# Reading an Antibody Interface One Swap at a Time

The target is an amidohydrolase-related domain-containing protein from a Dehalococcoidia bacterium; the sequence shown may be only one domain of it.

Target sequence: MIIEWNAHMFSTDTKRYPFHDKATYIPKPESQSSHPLDEYIARMKKYEIDRAVLVHPEPYGDDHTLALDCVAERPDLFKTTALFYPKDPHAPDKLRTLVKSNQEAIVAFRFHAHEEQRTYLESFKTQMLRNCGKLQVISD

The binder is an antibody Fv, a heavy and a light variable domain, numbered sequentially along each chain as shown.

Starting design, heavy and light chains: VH: EVQLEESGPELVKPGASVKISCKASGYIDRRAVWNWLRQKPGQGLEWIGWVNKDQKGYNEKFKDKATLTADTSSSIVYMHLSSLTSDDNAVYFCTRRDYRINSDYWGEGTLLTVSS VL: DILMTQTPLSLPVSLGDQASISCRSSQSYRYLFGRNYYEWYLQKPGQSPTLLIYKASNRYSGVPDRFSGSGSGTDFTLKISRVEAEDLGVYYCFQDLNYKSTFGAGTKLEVK

Here is the predicted structure of the unmutated complex.
Amino acid sequence: MIIEWNAHMFSTDTKRYPFHDKATYIPKPESQSSHPLDEYIARMKKYEIDRAVLVHPEPYGDDHTLALDCVAERPDLFKTTALFYPKDPHAPDKLRTLVKSNQEAIVAFRFHAHEEQRTYLESFKTQMLRNCGKLQVISD
Amino acid sequence: EVQLEESGPELVKPGASVKISCKASGYIDRRAVWNWLRQKPGQGLEWIGWVNKDQKGYNEKFKDKATLTADTSSSIVYMHLSSLTSDDNAVYFCTRRDYRINSDYWGEGTLLTVSS
Amino acid sequence: DILMTQTPLSLPVSLGDQASISCRSSQSYRYLFGRNYYEWYLQKPGQSPTLLIYKASNRYSGVPDRFSGSGSGTDFTLKISRVEAEDLGVYYCFQDLNYKSTFGAGTKLEVK
Repeated sequence: MIIEWNAHMFSTDTKRYPFHDKATYIPKPESQSSHPLDEYIARMKKYEIDRAVLVHPEPYGDDHTLALDCVAERPDLFKTTALFYPKDPHAPDKLRTLVKSNQEAIVAFRFHAHEEQRTYLESFKTQMLRNCGKLQVISD
Repeated sequence: EVQLEESGPELVKPGASVKISCKASGYIDRRAVWNWLRQKPGQGLEWIGWVNKDQKGYNEKFKDKATLTADTSSSIVYMHLSSLTSDDNAVYFCTRRDYRINSDYWGEGTLLTVSS
Repeated sequence: DILMTQTPLSLPVSLGDQASISCRSSQSYRYLFGRNYYEWYLQKPGQSPTLLIYKASNRYSGVPDRFSGSGSGTDFTLKISRVEAEDLGVYYCFQDLNYKSTFGAGTKLEVK
């Protein structure tokens, strides 16, 4: 069994899946697809990948709609990571709500930290782990 | 809870233009999508277009009739309708959709009457 | 242009009956999650439409479980297991696309 952990999904549907204001980049047009999941499944078959963890891309910020729609379409193949902003005071509640509403779809989360102090990040990480219990934290 | 307040009824002459507004109470998320629709008397719903902070899209039927804009500083969206005729008599609805939580809110509608 | 064909256009029922409304899109778009773009609305007399079903089968908040949606590809169905007086009105299917969003013509659910 081969499990991929490096799959980014970008959609051309910017009405349903807009990029976040805090995005540090916008993916090139050729990296966006009208059917990104079907294209990735075709690649999985070509390279004999059995399952994948979707790495929720930073340009979508804390809007996980695309990744969650992909997992919901093929929960037999996919799980996803989530991303939150460590200075968002609502991030622990957002994570708890997201995990409650999407049980078993989310396997890990990360937070996008730039110039934050390490002490703040450790306290934030501790609070997030208390709210989710099972999720892994992936630091940037 | 979000409430959408549309501008009041409009009575205009043929050939005129009108600008209809839709203001959200409690609007806090820029990623929500605003839609405009119309419903002629005794008829079904027609989708006109959508707008958010950065982008907009139009039904091809309305691309030369309607112009959608958003004022992000005041949580108001506008629809400008041009070259009005009696064929434009309808109630015009605005809606607000947030796909992350699948919320869907509708205004009460703006009656537009084009008469001589 | 997309045509959304609803059948029937008028559906007389007795209260307590089951009801079924069909919707067919004239074009199959190759979008990821095709069913995610299909919705059902109810418009009661003198009111704005209200969302009943999104993503073809998900009930909107507050919608009773007697409403169910199903379908895939271009063919979608709304079912009401036991019609109540508050369910009367016009039902619209809707394909929620980026530039080609389209309503069906409507189905009037009314008492025989």

All structures here are computed models, and whether a swap strengthens, weakens or preserves binding is likewise a computed judgment, not a measurement.

In the starting model, the heavy chain covers a target loop running from Thr14 to Asp21. Heavy Val33, Trp50 and Tyr99 pack on target Lys15, and Tyr99 also reaches target Arg16. Heavy Arg30 and Lys53 form salt bridges with target Asp21, while heavy Arg31 does so with target Asp62 and Asp63. The light chain spans the same loop and the neighboring helices: light Asp96 pairs with target Lys15 and Arg16, light Lys55 pairs with target Asp69, and light Phe33 packs on target Leu37, Asp69, Cys70 and Glu73. The site is thus a patchwork of positive and negative charge with a greasy pocket beside it.

## Heavy R31S + light K55Y

Looking at heavy R31S + light K55Y, the predicted binding verdict is unfavorable, so the starting design remains the running best. In CDR-H1, Arg31 packs on target Pro18 and bridges Asp62 and Asp63; Ser31 only grazes Asp63. In CDR-L2, Lys55 gives up its salt bridge with target Asp69, and Tyr55 makes only slight contact with target Arg16. Both swaps remove a positive charge that faces target acids, a likely reason for the loss, though the pair does not show which matters more.

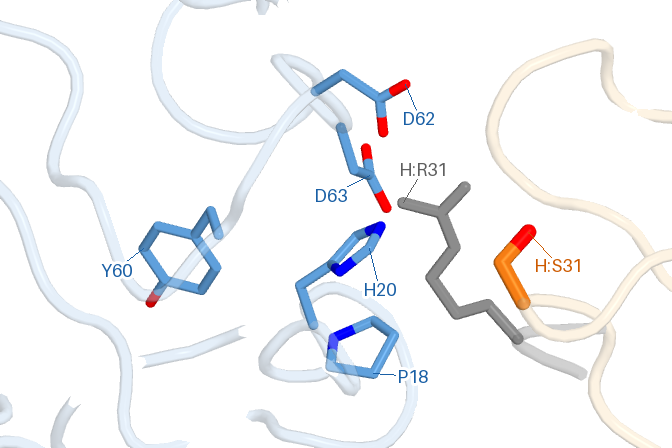
Close-up of heavy R31S, with the old side chain gray, the new one orange and target residues blue, including Pro18, Asp62 and Asp63. Each close-up shows one of several predicted models, with close polar atoms joined by dashes; only those that persist from model to model count as bonds in the text.

## Heavy R31F

Per the model, heavy R31F probably does not alter affinity for the target, and the running best stands. Phe31 loses the salt bridges but packs on target Pro18, His20 and Asp63. Nearby, heavy Arg30 gains packing on Pro18 and a hydrogen bond to the backbone of target Phe19. The new packing may offset the lost charge pairing.

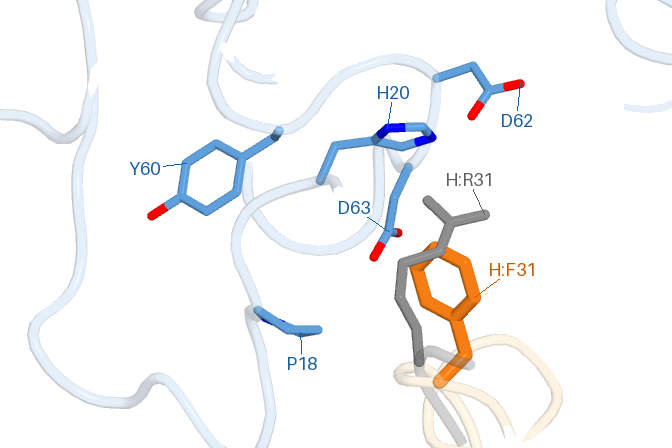
Close-up of heavy R31F beside target Pro18, His20 and Asp63.

## Heavy W50D + light R35L

With heavy W50D + light R35L, binding to the target drops, per the model; the running best is unchanged. Trp50, in CDR-H2, packs on target Lys15, and Asp50 replaces that packing with a salt bridge to the same lysine. Light position 35, in CDR-L1, has no steady target contact before or after. One plausible reading is that the new charge pair does not repay the loss of a large aromatic surface, but the swaps are not separated.

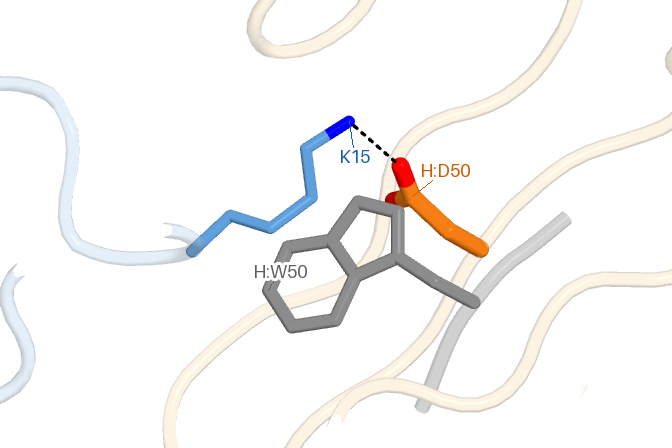
Close-up of heavy W50D at target Lys15.

## Heavy Y99Q

The heavy Y99Q variant probably binds much less strongly, and the running best is kept. Tyr99 sits in CDR-H3, packed on target Lys15 and Arg16. The model cannot place Gln99 reliably, so there are no new contacts to compare. Glutamine is polar but has no aromatic ring to lay against these two cations, which may be what is missing.

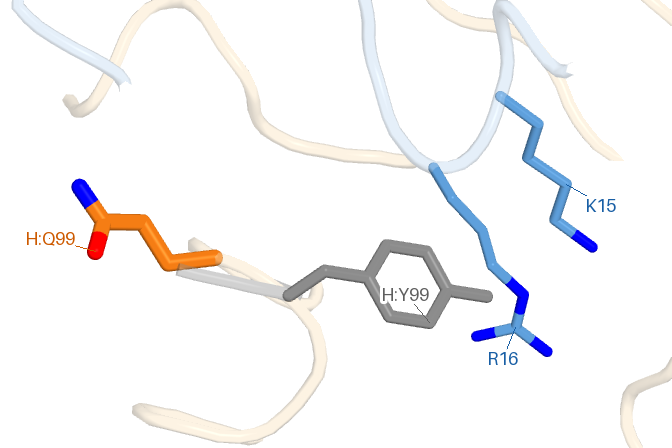
Close-up of heavy Y99Q near target Lys15 and Arg16.

## Heavy Y99R

In the heavy Y99R variant, recognition of the target is predicted to be far poorer than in the running best, which carries on unchanged. The starting contacts are again Tyr99 on target Lys15 and Arg16, and again the new residue has no dependable placement. Arginine lacks the aromatic ring and also brings positive charge toward two positive residues, so repulsion may add to the loss.

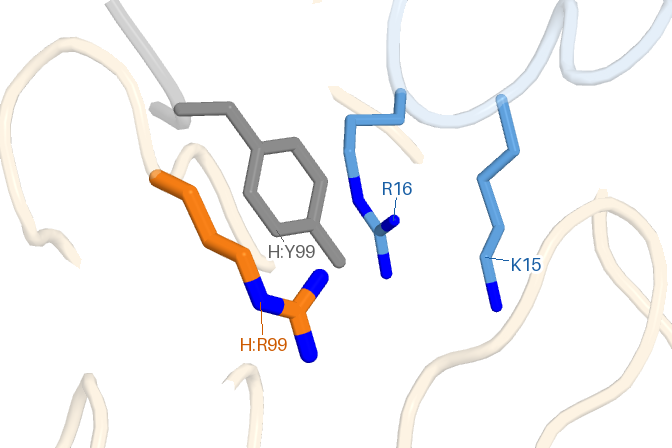
Close-up of heavy Y99R near target Lys15 and Arg16.

## Light N98Q

The light N98Q variant is predicted to bind the target better, and it becomes the running best. Asn98, in CDR-L3, packs on target Lys15. Gln98 keeps that contact, adds packing on target Asp13 and forms a hydrogen bond with target Thr14. Elsewhere, heavy Asn35 gains a hydrogen bond to Lys15, while light Leu32 loses its backbone pairing with target Ser34. Glutamine's longer side chain, with the same amide group, probably accounts for the wider reach.

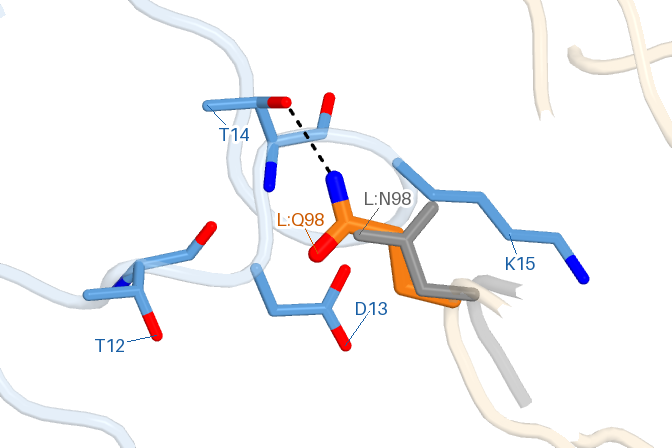
Close-up of light N98Q with target Asp13, Thr14 and Lys15.

## Light F33L + light K55Y

Looking at light F33L + light K55Y, the predicted verdict is unfavorable, and the light Gln98 design stays the running best. In CDR-L1, Phe33 packs on target Leu37, Leu66, Asp69 and Cys70; Leu33 keeps only Asp69 from that set and adds Glu73. Lys55 again loses its salt bridge with target Asp69, and Tyr55 hydrogen-bonds to target Arg16 instead. Less greasy packing and a lost charge pair could each contribute, and this variant cannot divide the blame.

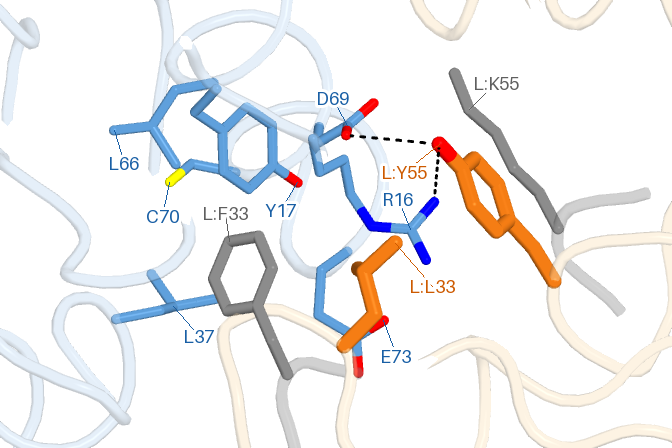
Close-up of light F33L and light K55Y among target Arg16, Leu37, Leu66, Asp69 and Cys70.

## Light Y31S

Per the model, light Y31S probably leaves affinity for the target unaltered, so the running best is retained. Tyr31, in CDR-L1, packs on target Ser34. Ser31 packs on target His35 instead and hydrogen-bonds to target Asp38. The small polar residue appears to find a modest replacement for what the ring provided.

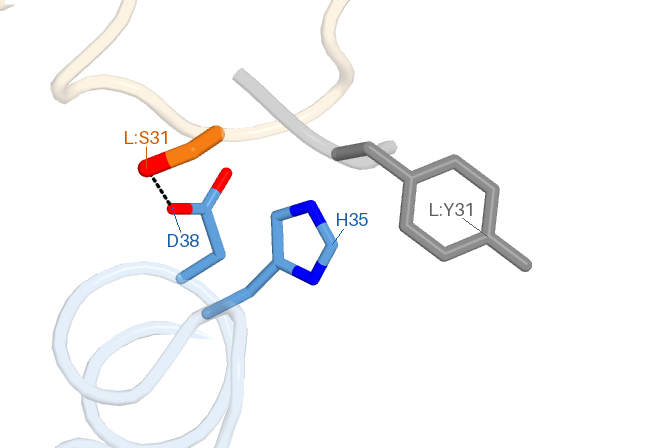
Close-up of light Y31S near target His35 and Asp38, with the old binder laid onto the new pose.

## Heavy Y99M + light D96E

With heavy Y99M + light D96E, binding to the target falls sharply, per the model, and the running best does not change. Tyr99 packs on target Lys15 and Arg16; light Asp96, in CDR-L3, forms salt bridges with both and a backbone hydrogen bond to Arg16. Neither replacement is placed with confidence, so the contacts do not explain the result. Methionine is greasy but not aromatic, and glutamate keeps the charge on a longer side chain; either change could be at fault.

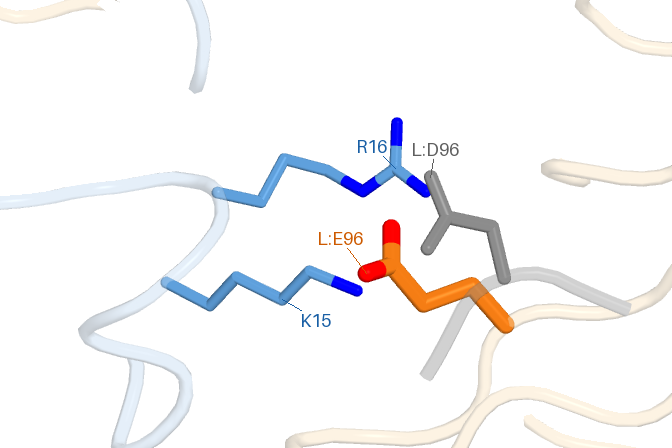
Close-up of light D96E near target Lys15 and Arg16, with the variant laid onto the earlier design's pose.

## Heavy R30L

The heavy R30L variant probably binds as strongly as the running best, which remains in place. In CDR-H1, Arg30 forms a salt bridge with target Asp21, whereas Leu30 hardly meets that residue. This charge pair therefore seems to contribute little on its own, perhaps because heavy Lys53 also serves Asp21.

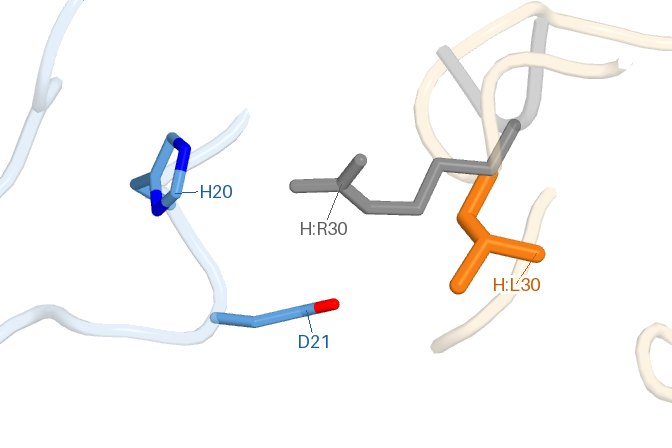
Close-up of heavy R30L near target His20 and Asp21.

## Light Y31T + light Q98G

In the light Y31T + light Q98G variant, recognition of the target is predicted to be far poorer than in the running best, which is kept. Thr31 has no steady target contact. Gly98 gives up the hydrogen bond to target Thr14 and nearly all the packing on Asp13 and Lys15. Since light Y31S is predicted neutral, suspicion falls on glycine's missing side chain, though threonine is not tested alone.

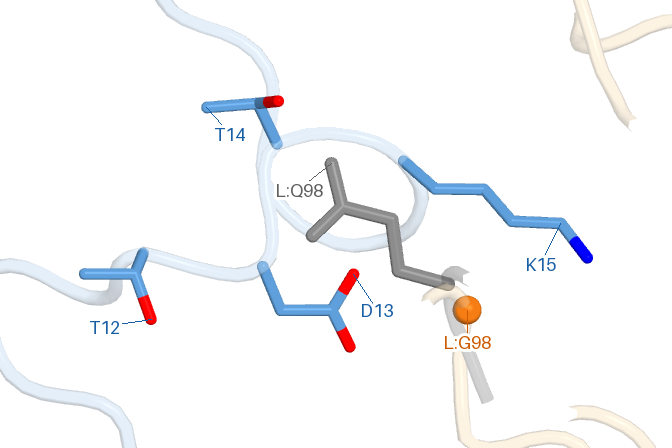
Close-up of light Q98G with target Asp13, Thr14 and Lys15.

## Heavy N35L + light D96V

The heavy N35L + light D96V variant is predicted to bind the target far worse, and the running best holds its place. Heavy Asn35, in CDR-H1, loses its hydrogen bond to target Lys15, and Leu35 finds no steady contact. Light Asp96 loses its salt bridges with Lys15 and Arg16; Val96 merely packs on Arg16. Two uncharged, greasy side chains now face a positive patch, a probable cause that leaves their shares unresolved.

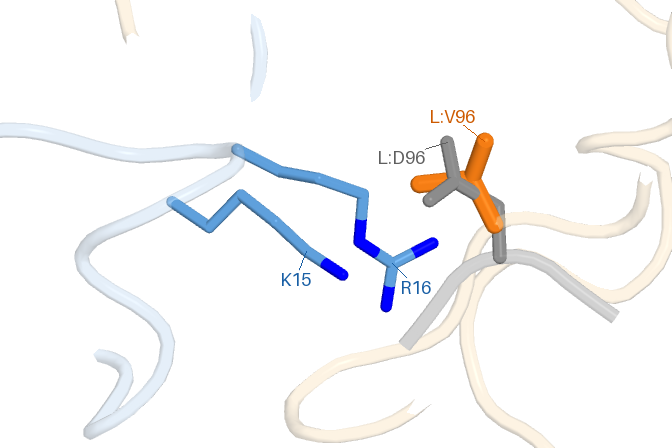
Close-up of light D96V near target Lys15 and Arg16.

## Heavy R31F beside light Gln98

Looking at heavy R31F again, now with light Gln98 present, the predicted verdict is neutral, and the running best stays put. Arg31 here packs on target His20; Phe31 keeps that contact and adds Asp63. As before, an aromatic side chain seems an adequate substitute.

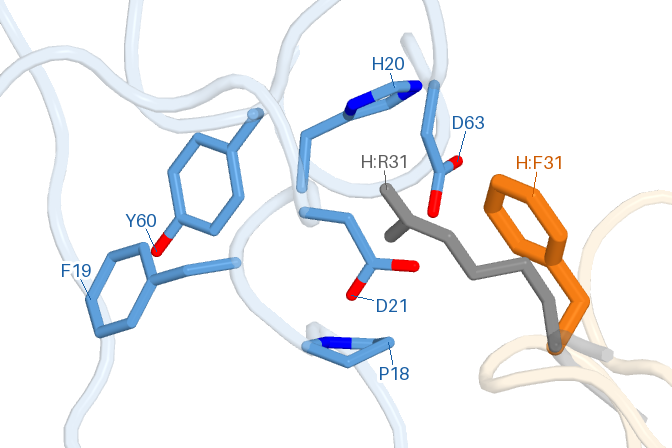
Close-up of heavy R31F near target His20 and Asp63.

## Heavy R31N + light N36R

Per the model, heavy R31N + light N36R probably boosts affinity for the target, and this pair becomes the running best. Heavy Asn31 touches target Pro18 and Asp63 only lightly. Light Asn36, in CDR-L1, offers a backbone hydrogen bond to target Arg16; Arg36 instead packs on Arg16 and Tyr17, hydrogen-bonds to Tyr17 and to the backbone of Asp69, and forms a salt bridge with Asp69. The new contacts favor Arg36 as the main contributor, but the swaps arrive together.

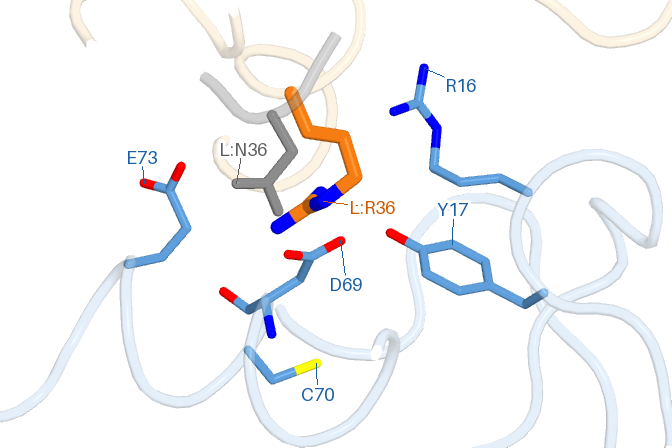
Close-up of light N36R with target Arg16, Tyr17 and Asp69.

## Light F33L

With light F33L alone, binding to the target holds steady, per the model, and the running best is unchanged. Phe33 packs on target Tyr17, Pro36, Leu37, Leu66 and Cys70, with a backbone hydrogen bond to Asp38. Leu33 keeps Leu37 and Cys70 and adds Asp69. Leucine is smaller but still greasy, which may be enough here.

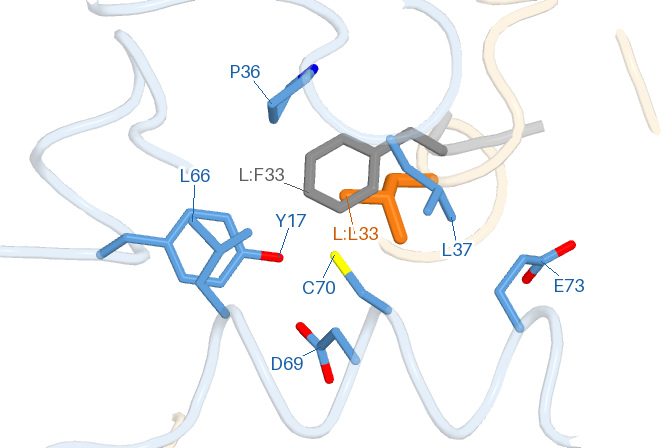
Close-up of light F33L among target Tyr17, Pro36, Leu37, Leu66 and Cys70.

## Heavy R30H + heavy V33R

The heavy R30H + heavy V33R variant probably binds far less strongly, so the running best is retained. His30 trades the salt bridge with target Asp21 for a hydrogen bond and packs on target His20. Arg33 packs on target Lys15 and Pro18 and hydrogen-bonds to the Lys15 backbone, yet heavy Tyr99 loses its packing on Lys15. Setting arginine against lysine may be the costly step, though the pair leaves this unproven.

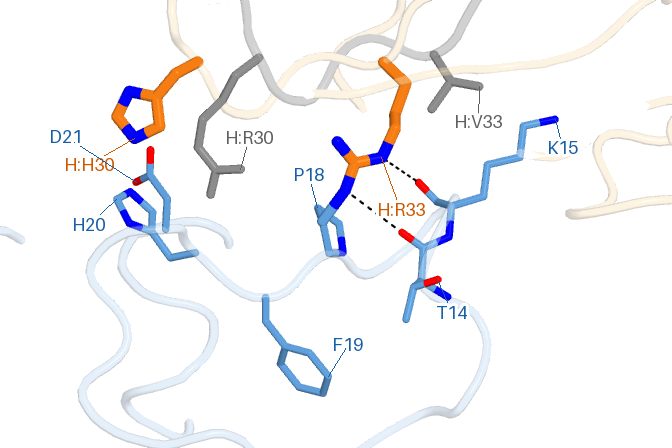
Close-up of heavy R30H and heavy V33R near target Lys15, Pro18, His20 and Asp21.

## The final design

The overall best carries light N98Q, heavy R31N and light N36R, and is predicted to bind far better than the starting design.

Final design, heavy and light chains: VH: EVQLEESGPELVKPGASVKISCKASGYIDRNAVWNWLRQKPGQGLEWIGWVNKDQKGYNEKFKDKATLTADTSSSIVYMHLSSLTSDDNAVYFCTRRDYRINSDYWGEGTLLTVSS VL: DILMTQTPLSLPVSLGDQASISCRSSQSYRYLFGRRYYEWYLQKPGQSPTLLIYKASNRYSGVPDRFSGSGSGTDFTLKISRVEAEDLGVYYCFQDLQYKSTFGAGTKLEVK

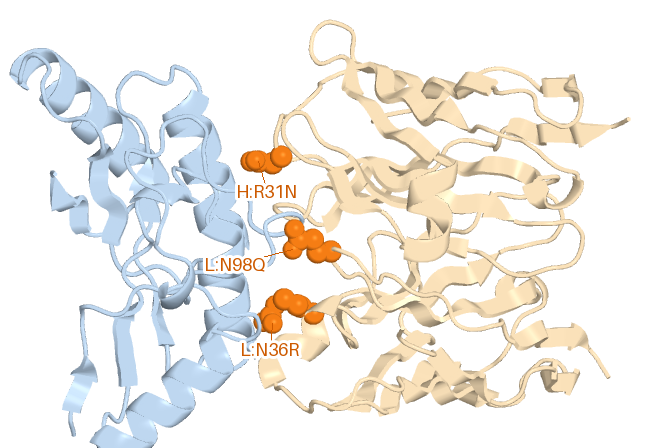
The whole final complex, with the target pale blue, the binder pale orange and the side chains that differ from the start shown as orange spheres.

## What this target wants from a binder

The predictions favor building around target Lys15 and Arg16. Heavy position 99 wants its tyrosine: polar, charged and greasy replacements all fare far worse, the last in a pair. Light position 96 appears to want aspartate, though both of its swaps come with a partner. Light position 98 favors glutamine, long enough to reach Thr14, and glycine there is a probable mistake.

Around target Asp69, positive side chains look best: arginine at light 36 and lysine at light 55, where tyrosine appears in two losing pairs. Light 33 accepts phenylalanine or leucine. Heavy 30, heavy 31 and light 31 look tolerant of certain single swaps, so they are poor places to expect large gains.

Avoid adding positive charge beside Lys15, and be wary of giving up heavy Trp50, even for an acid that pairs with that lysine. Both cautions rest on paired swaps and remain provisional.